# Fitting a nanobody to a tail assembly chaperone

How does a binder cover a largely helical surface where nonpolar side chains lie among charges of both signs? This site on an Enterobacterales tail assembly chaperone poses that problem, since burying hydrocarbon pays but stripping water from a charge is costly.

Target: MAKKVCFNPNPTFSIPVMIPRAGDDDGELIITFKNKQRAELEALEKALSEKLAAQREENKFTNEPTADYLMEICQGWELPEEFNRDNVITLLENYARAFDSISSAYTREMMAIREKN

Starting nanobody and first lead: EVQLLESGGGEVQPGGSLRLSCAASGFIFRLAAMSWYRQAPGKQREWVSTIIIYDYKFYAESVKGRFTISRDNAKNTLYLQMSSLRAEDTAVYYCARELLGGGAAFYGDNVDVWGQGTLVTVKP

The predicted pose of the binder on its target:
């Protein structure tokens, strides 16, 4: 299968993300991510940091800022539940390491750093 | 695997300064919320300082104006510059990575990785 570089990359890509689970093996979650240009991603990361800083100043610690970031970088997931903000918040509440796993997988793929085999 | 390794502890006179370092590996360092904690003998481990992405920084009231958290994302290294040290600053200092999700408080409840600690002793 020939692979050809296009000037404009695909607008999305899907990869499996391994989600740590308490008392169980990691679970696989296939996520469709949006292919953001660097400036857009930097703006989204800055917005995340501003929301986290505001929460810390107020001693409030919710998954709203992290869910907002995921809503911006993700287009969907392969779960029976609808991909929406409330369900993303619930996922992050159910799996304490999910945000790290998802954001790391996205960032690694955006840097074109693939799994070492 | 995620690893955190502290260094730079030692003995110092009151009013002195030390710089602690924490070498990190196994994760995307620039995106992490990184913290320093300390534990004096016979006391509970207490939060000292946190840095998050874009270098927003937070400090416990007991160390404000005396301690500065920073990091070098190119070297995957977290720092704590301590100055105007006092006897009550004597403790084992721990580097920690805090989860951003999970809905728990940042101050200790969401630490998923701890370093082994480095001892700081401020002489009487």
């Amino acid at each position: 299968m020939a692979k050809k570089v296009c000037f404009n990359p695909n607008p999305t890509f899907s990869i499996p993300v391994m989600i740590p689970r308490a008392g169980d093996d990691d679970g696989e979650l296939i996520i469709t991510f949006k292919n953001k240009q660097r400036a857009e991603l930097e703006a989204l990361e800055k917005a995340l940091s501003e929301k986290l800083a505001a929460q810390r100043e107020e001693n409030k610690f919710t998954n709203e800022p992290t869910a907002d970031y995921l809503m911006e970088i993700c287009q969907g997931w392969e779960l029976p539940e609808e991909f929406n903000r409330d369900n993303v918040i619930t996922l992050l509440e159910n799996y304490a390491r999910a945000f790290d796993s998802i954001s790391s997988a996205y960032t690694r793929e955006m840097m074109a750093i693939r799994e070492k085999n | 695997e995620v690893q955190l390794l502290e260094s730079g502890g030692g003995e110092v006179q009151p009013g002195g300064s030390l710089r602690l370092s924490c070498a990190a590996s196994g994760f995307i360092f620039r995106l992490a919320a990184m913290s320093w904690y300390r534990q004096a003998p016979g006391k509970q481990r207490e939060w000292v300082s946190t840095i998050i992405i874009y270098d927003y920084k937070f400090y416990a009231e007991s160390v404000k104006g005396r301690f500065t958290i920073s990091r070098d994302n190119a070297k995957n290294t977290l720092y704590l510059q301590m100055s105007s040290l006092r006897a009550e600053d004597t403790a084992v200092y721990y580097c920690a990575r805090e989860l951003l999700g999970g809905g728990a408080a940042f101050y200790g409840d969401n630490v998923d990785v701890w370093g082994q600690g480095t001892l700081v002793t401020v002489k009487p």

All structures and binding changes here are computational predictions, not measurements. Numbering is sequential along each chain, without an antibody scheme, and every mutation is in the binder.

## Proline in place of Phe58, isoleucine of Leu99, leucine of Gly102, aspartate of Tyr107

Do these mutations damage binding? They do; predicted binding suffers badly. The original residues meet target Ala53, Arg56, Phe61, Asn63 and Arg97, but the variant has no reliable pose, so the loss cannot be traced to one mutation.

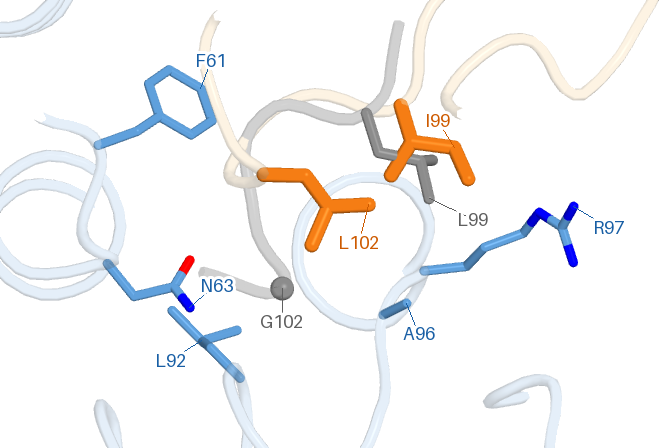
Isoleucine and leucine in place of Leu99 and Gly102 near target Asn63 and Arg97, with old side chains gray, new ones orange and target residues blue. Each close-up shows one of several predicted models, with close polar atoms joined by dashes; the description keeps to bonds found in a majority of the models.

## Glutamine in place of Phe58, aspartate of Leu99

Is this variant worth synthesizing for tighter binding? No, it is predicted to bind far worse. Phe58 lies against target Ala53 and Arg56, and Leu99 against target Arg97. Polar replacements may forfeit that packing, though their placement is uncertain.

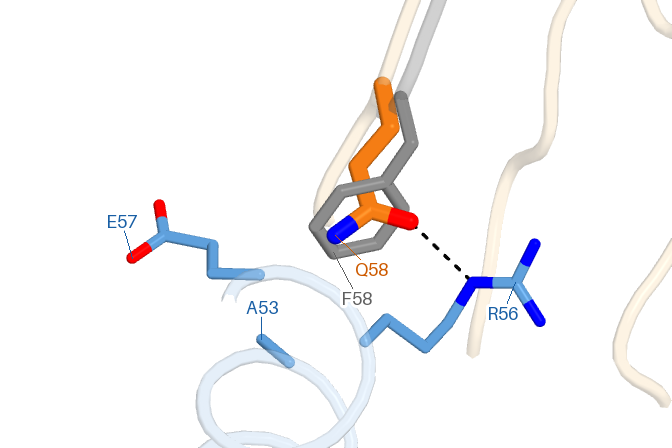
Glutamine in place of Phe58, near target Ala53, Arg56 and Glu57.

## Glutamine in place of Phe58, isoleucine of Leu99 and Gly101, phenylalanine of Ala105

Is this set a help, a hindrance or neither? A large predicted hindrance. It alters the same two packing residues and adds bulk where CDR3 makes little contact. No dependable structure shows which matters.

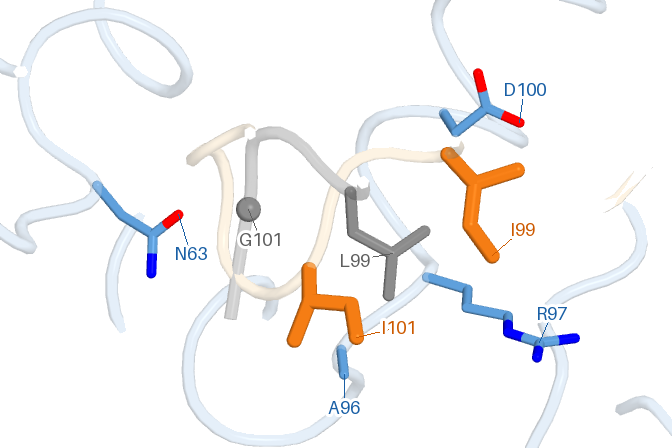
Isoleucine in place of Leu99 and Gly101, near target Asn63 and Arg97.

## Glutamine in place of Thr50, asparagine of Tyr54

Does this pair raise binding? It doesn't; predicted binding is flat. Gln50 hydrogen-bonds to target Arg56 where threonine packed, but binder Glu98 loses its salt bridge to that arginine. Asn54 keeps only target Ser49, giving up Glu45, Lys46 and a hydrogen bond to the Glu42 backbone.

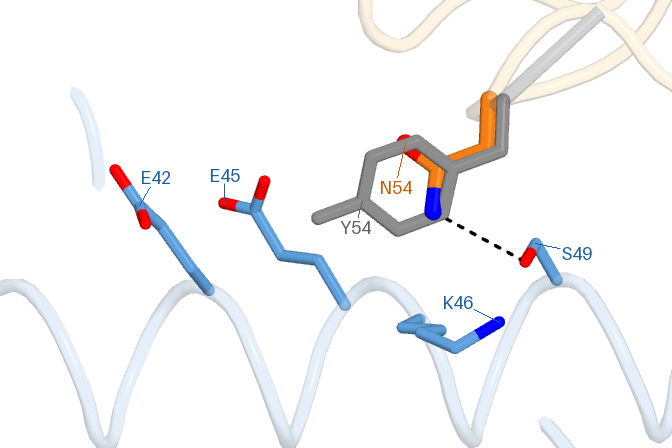
Asparagine in place of Tyr54, near target Glu42, Glu45, Lys46 and Ser49.

## Asparagine in place of Tyr56, valine of Phe58

Do these mutations hurt binding? No, modelled binding is essentially unchanged. Asn56 only grazes target Ser49, Glu50 and Ala53, which tyrosine covered. Val58 retains target Ala53 and Arg56 and adds Glu57, while binder Tyr37 and Trp47 reach that arginine, perhaps compensating.

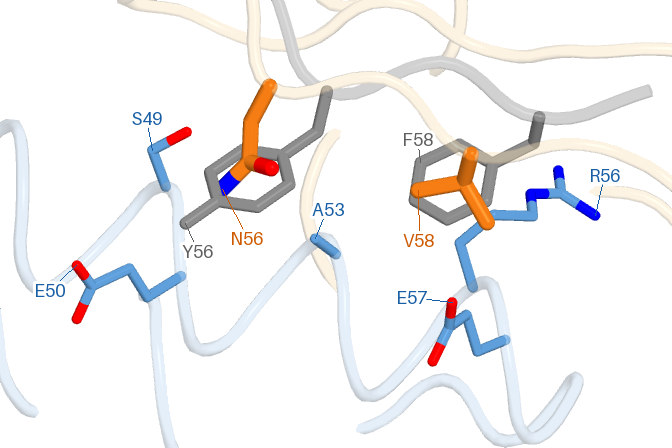
Asparagine and valine in place of Tyr56 and Phe58, near target Ser49, Ala53 and Arg56.

## Proline in place of Thr50, phenylalanine of Leu99

Is this pair likely to strengthen binding? No, a sharp weakening is predicted. Phe99 keeps target Arg97 and adds Asp100, but Pro50 nearly loses target Arg56. Proline may distort its strand, although its effect is not isolated.

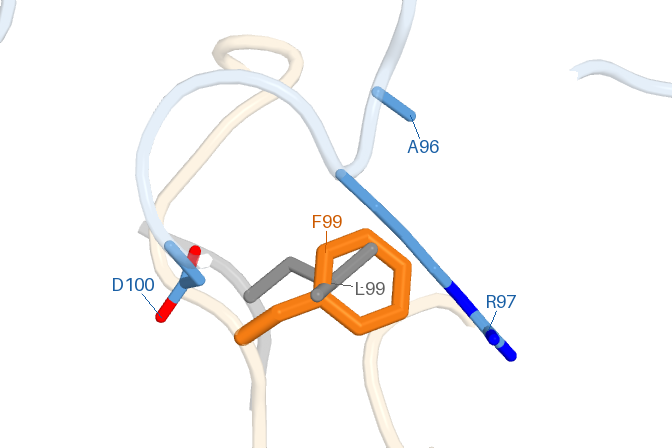
Phenylalanine in place of Leu99, near target Arg97 and Asp100.

## Glutamine in place of Ile53, leucine of Tyr54

Does this variant damage binding? It does; computed binding suffers greatly. Ile53 rests on target Glu45 and Ser49, whereas Gln53 merely brushes the serine. Leu54 loses target Glu42 and Glu45. Because an earlier variant tolerates losing Tyr54, position 53 is the likelier cause.

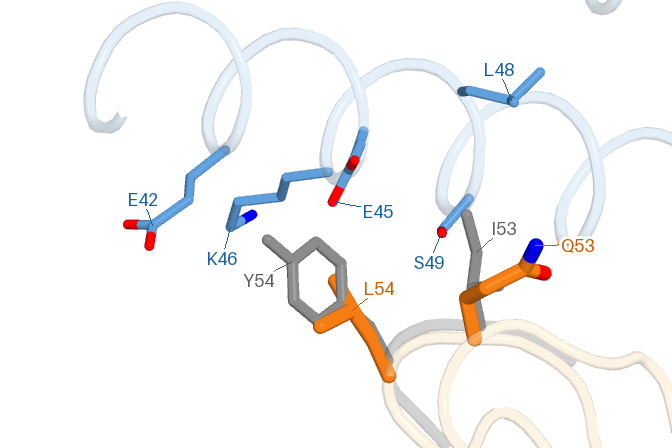
Glutamine and leucine in place of Ile53 and Tyr54, near target Glu45 and Ser49.

## Tyrosine in place of Leu99, isoleucine of Ala105

Is this variant worth making for tighter binding? Probably not; predicted binding looks unchanged. Tyr99 extends leucine's contact from target Arg97 to Ala96 and Asp100, and Ile105 skims target Phe61. Binder Glu98 loses its bridge to target Arg56, possibly offsetting this.

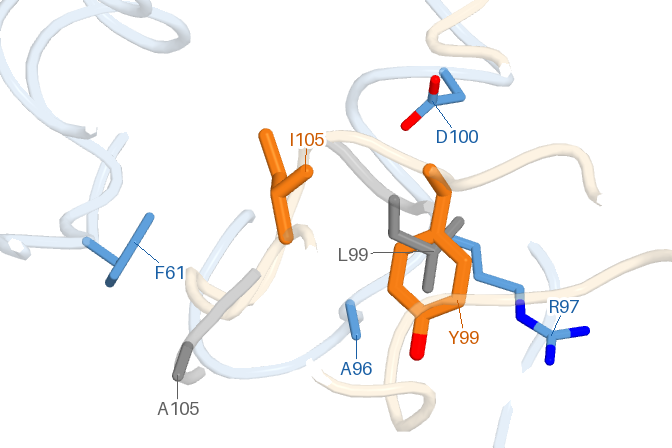
Tyrosine and isoleucine in place of Leu99 and Ala105, near target Phe61, Arg97 and Asp100.

## Glycine in place of Tyr54, valine of Phe106

What is the verdict on this pair: help, hindrance or neither? A predicted help, and it becomes the current lead. Gly54 sheds nearly all of tyrosine's contacts, Val106 leaves target Arg56 and Phe61, and binder Ile52 gains that arginine. The contacts, mostly losses, do not explain the improvement.

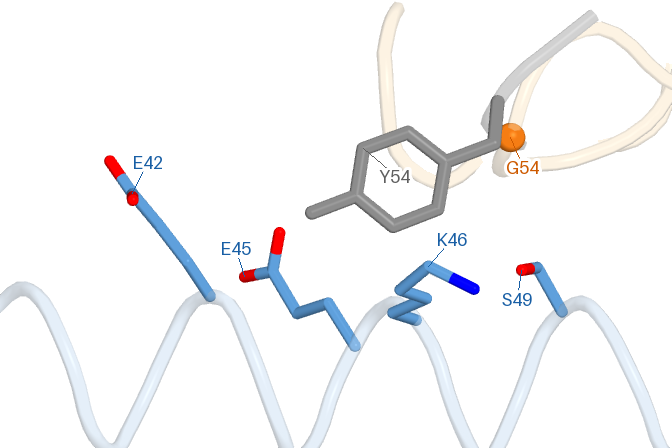
Glycine in place of Tyr54, near target Glu42, Glu45, Lys46 and Ser49.

## Arginine in place of Ala32, alanine of Gly101

Do these mutations raise binding? In the model they do, and both join the current lead. Arg32 forms a salt bridge with target Asp100 where alanine had no steady partner, and Ala101 turns glycine's glancing contacts into packing against target Phe99. Binder Thr50 and the Gly102 backbone replace Ile52 and Glu98 at target Arg56, while binder Leu100 leaves target Leu52. Charge pairing and methyl burial may both contribute.

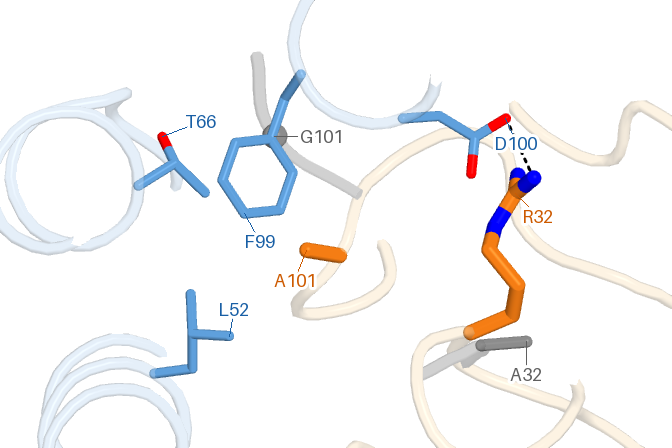
Arginine and alanine in place of Ala32 and Gly101 near target Phe99 and Asp100, with the old binder laid onto the new pose.

## Asparagine in place of Leu99, aspartate of Ala104

Does this pair hurt binding? Yes, predicted binding falls. Asn99 trades packing against target Ala96 and Arg97 for a hydrogen bond to that arginine, perhaps a poor exchange when water competes. Asp104, like alanine, hardly reaches target Arg56.

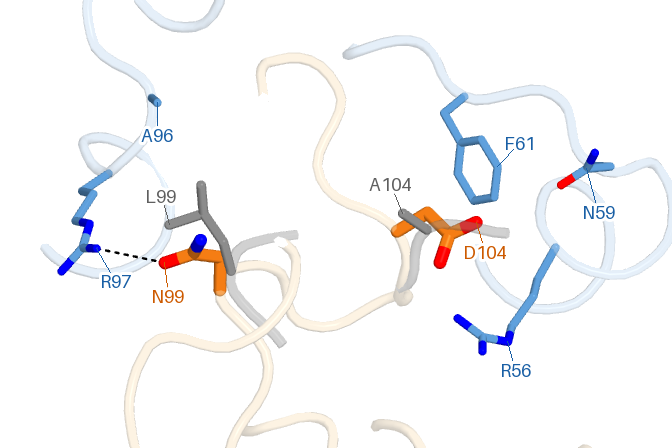
Asparagine and aspartate in place of Leu99 and Ala104, near target Arg56, Ala96 and Arg97.

## Leucine in place of Ile53, tryptophan of Tyr56, glycine of Ala104, arginine of Tyr107

Is this set likely to strengthen binding? Yes, by prediction, and all four enter the current lead. Leu53 reaches target Leu48 as well as Ser49. Trp56 keeps tyrosine's packing and adds a hydrogen bond to target Ser49, while binder Ala101 gains target Leu52. Positions 104 and 107 stay largely detached, so the CDR2 pair is the plausible, unproven source.

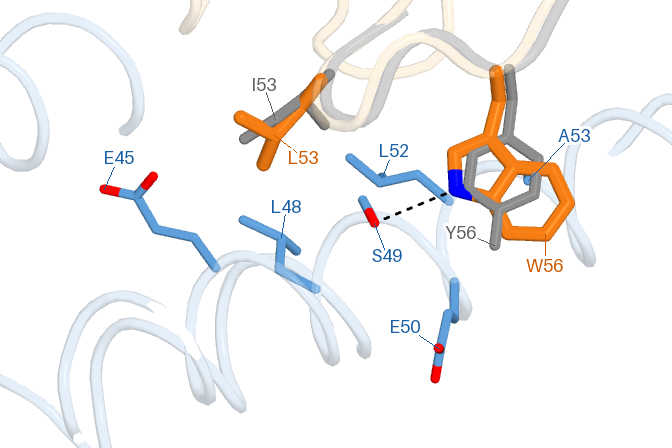
Leucine and tryptophan in place of Ile53 and Tyr56, near target Leu48, Ser49 and Ala53.

## Threonine in place of Ile28, glutamate of Thr50

Do these mutations damage binding? They do; expected binding suffers. Thr28 loosens isoleucine's hold on target Ser104 and Thr107. Glu50 turns packing against target Arg56 into a salt bridge, but binder Gly102 loses its hydrogen bond there and binder Ala101 its packing. The losses apparently outweigh the bridge.

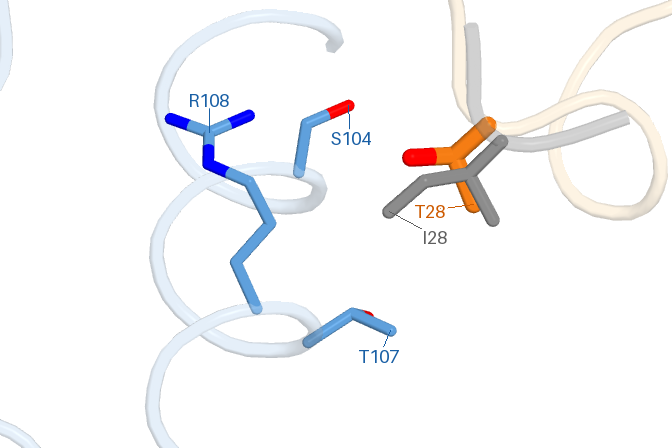
Threonine in place of Ile28, near target Ser104, Thr107 and Arg108.

## Phenylalanine in place of Leu31, valine of Asp55, tyrosine of Trp56 and Phe58

Is this variant worth synthesizing for higher affinity? No, it is expected to bind much worse. No trustworthy pose emerges. Leu31 sits against target Thr107, where a ring might crowd, but two CDR2 packing residues change too.

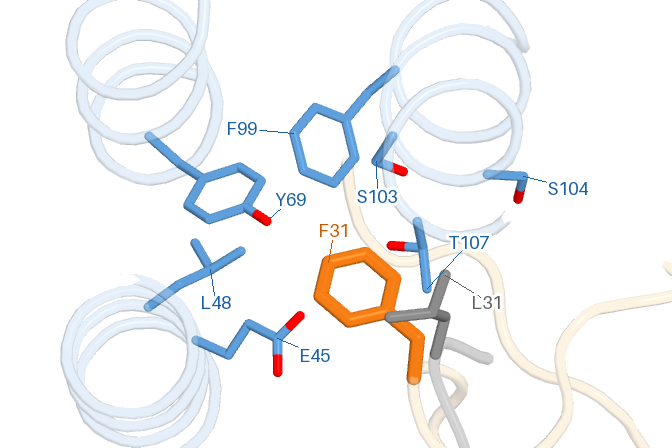
Phenylalanine in place of Leu31, near target Phe99, Ser103 and Thr107.

## Arginine in place of Ile52, threonine of Phe58, aspartate of Leu99 and Gly104

Would this set help, hinder or do neither? It is a severe hindrance in the model. Ile52 covers target Leu52 and Ala53, a nonpolar patch that probably suits arginine poorly. With four mutations and an uncertain pose, that remains conjecture.

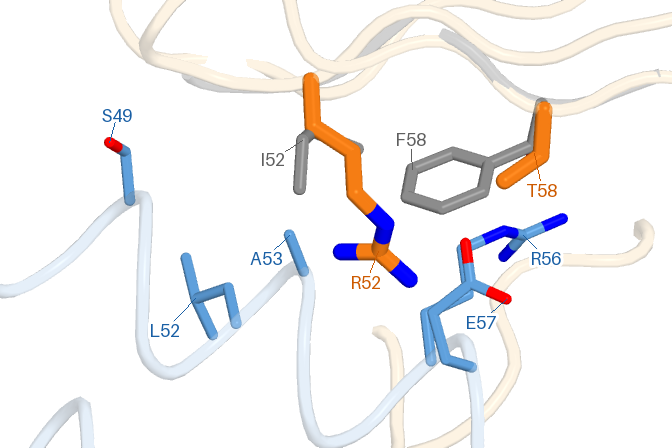
Arginine and threonine in place of Ile52 and Phe58 near target Leu52, Ala53 and Arg56, overlaid on the earlier pose.

## Asparagine in place of Arg30, glutamine of Leu99, tyrosine of Gly103, tryptophan of Asp112

Does this set raise binding? It doesn't; it lowers predicted binding steeply. The variant cannot be placed reliably. It removes the charges behind two salt bridges, Arg30 to target Glu45 and Asp112 to target Arg97, a plausible cost.

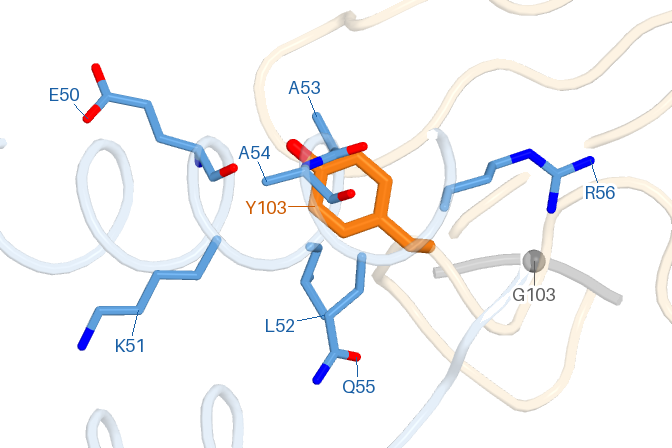
Tyrosine in place of Gly103 near target Gln55 and Arg56, overlaid on the earlier pose.

## Alanine in place of Arg32, tyrosine of Trp56

Do these reversions hurt binding? Yes, computed binding weakens. The Arg32 bridge to target Asp100 and the Trp56 hydrogen bond to target Ser49 disappear, as does binder Ala101's packing. Binder Arg97 and Glu98 now pair with target Asp100 and Arg56 respectively, apparently without making up the difference.

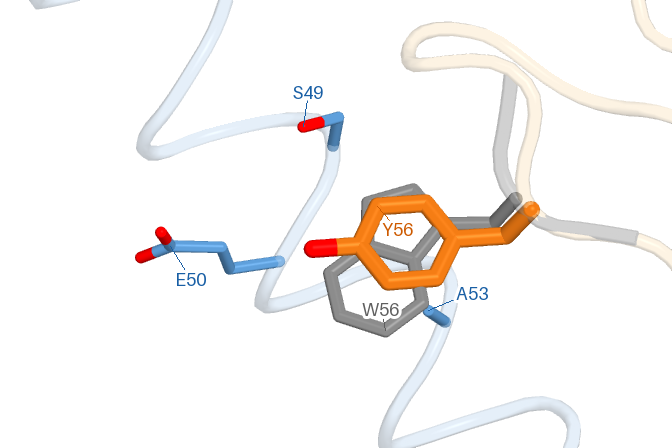
Tyrosine in place of Trp56, near target Ser49, Glu50 and Ala53.

## Aspartate in place of Trp56, tyrosine of Arg97, glutamate of Leu99, tryptophan of Gly103

Is this set likely to strengthen binding? No, it is predicted to weaken it greatly. Replacing binder Arg97 removes a like charge near target Arg97, but turning two packing residues acidic may cost more. No credible pose settles the matter.

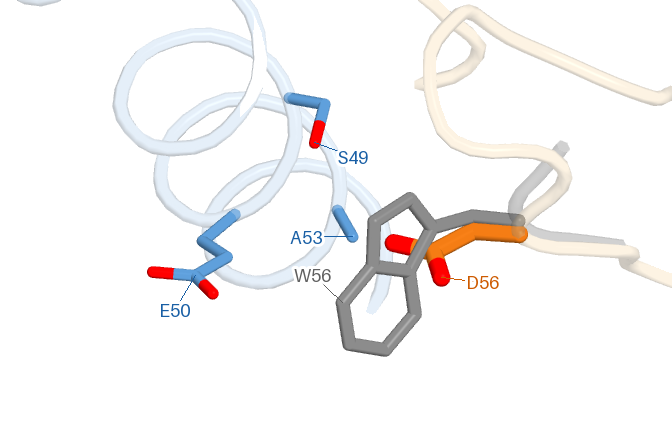
Aspartate in place of Trp56 near target Ser49, Glu50 and Ala53, overlaid on the earlier pose.

## What this target wants

The best design, predicted to bind far better than the start and with a confidently modelled interface, carries Arg32, Leu53, Gly54, Trp56, Ala101, Gly104, Val106 and Arg107.

Final sequence: EVQLLESGGGEVQPGGSLRLSCAASGFIFRLRAMSWYRQAPGKQREWVSTIILGDWKFYAESVKGRFTISRDNAKNTLYLQMSSLRAEDTAVYYCARELLAGGGAVRGDNVDVWGQGTLVTVKP

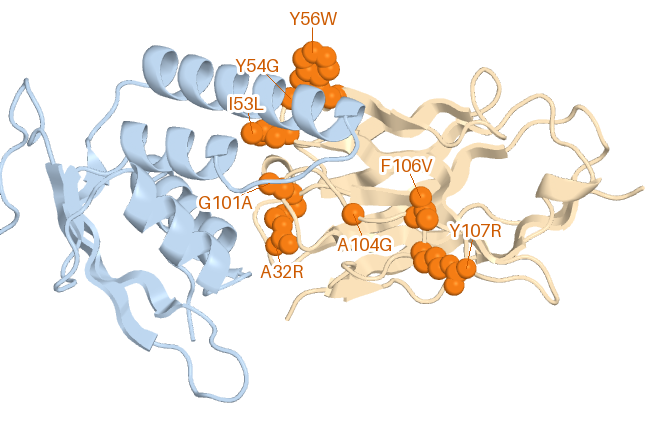
The final complex, with the target pale blue, the binder pale orange and mutated side chains as orange spheres.

The predictions favor nonpolar packing across all three loops. In CDR1, Ile28 and Leu31 meet target Thr107. In CDR2, Ile52, Leu53, Trp56 and Phe58 follow the target helix from Leu48 to Glu57, with tryptophan also supplying a hydrogen bond. In CDR3, Leu99 covers target Ala96 and Arg97, and little Ala101 fits against target Leu52 and Phe99.

They also favor complementary charges: binder Arg30, Arg32 and Asp112 opposite target Glu45, Asp100 and Arg97 respectively. Binder positions 54, 106 and 107 appear not to need aromatic rings.

Because mutations always come in groups, advice on single positions is inference. Still, the predictions argue against proline at binder positions 50 and 58, polar replacements at 28, 52 and 53, acids or amides at 99, and new polar bonds bought at the expense of packing.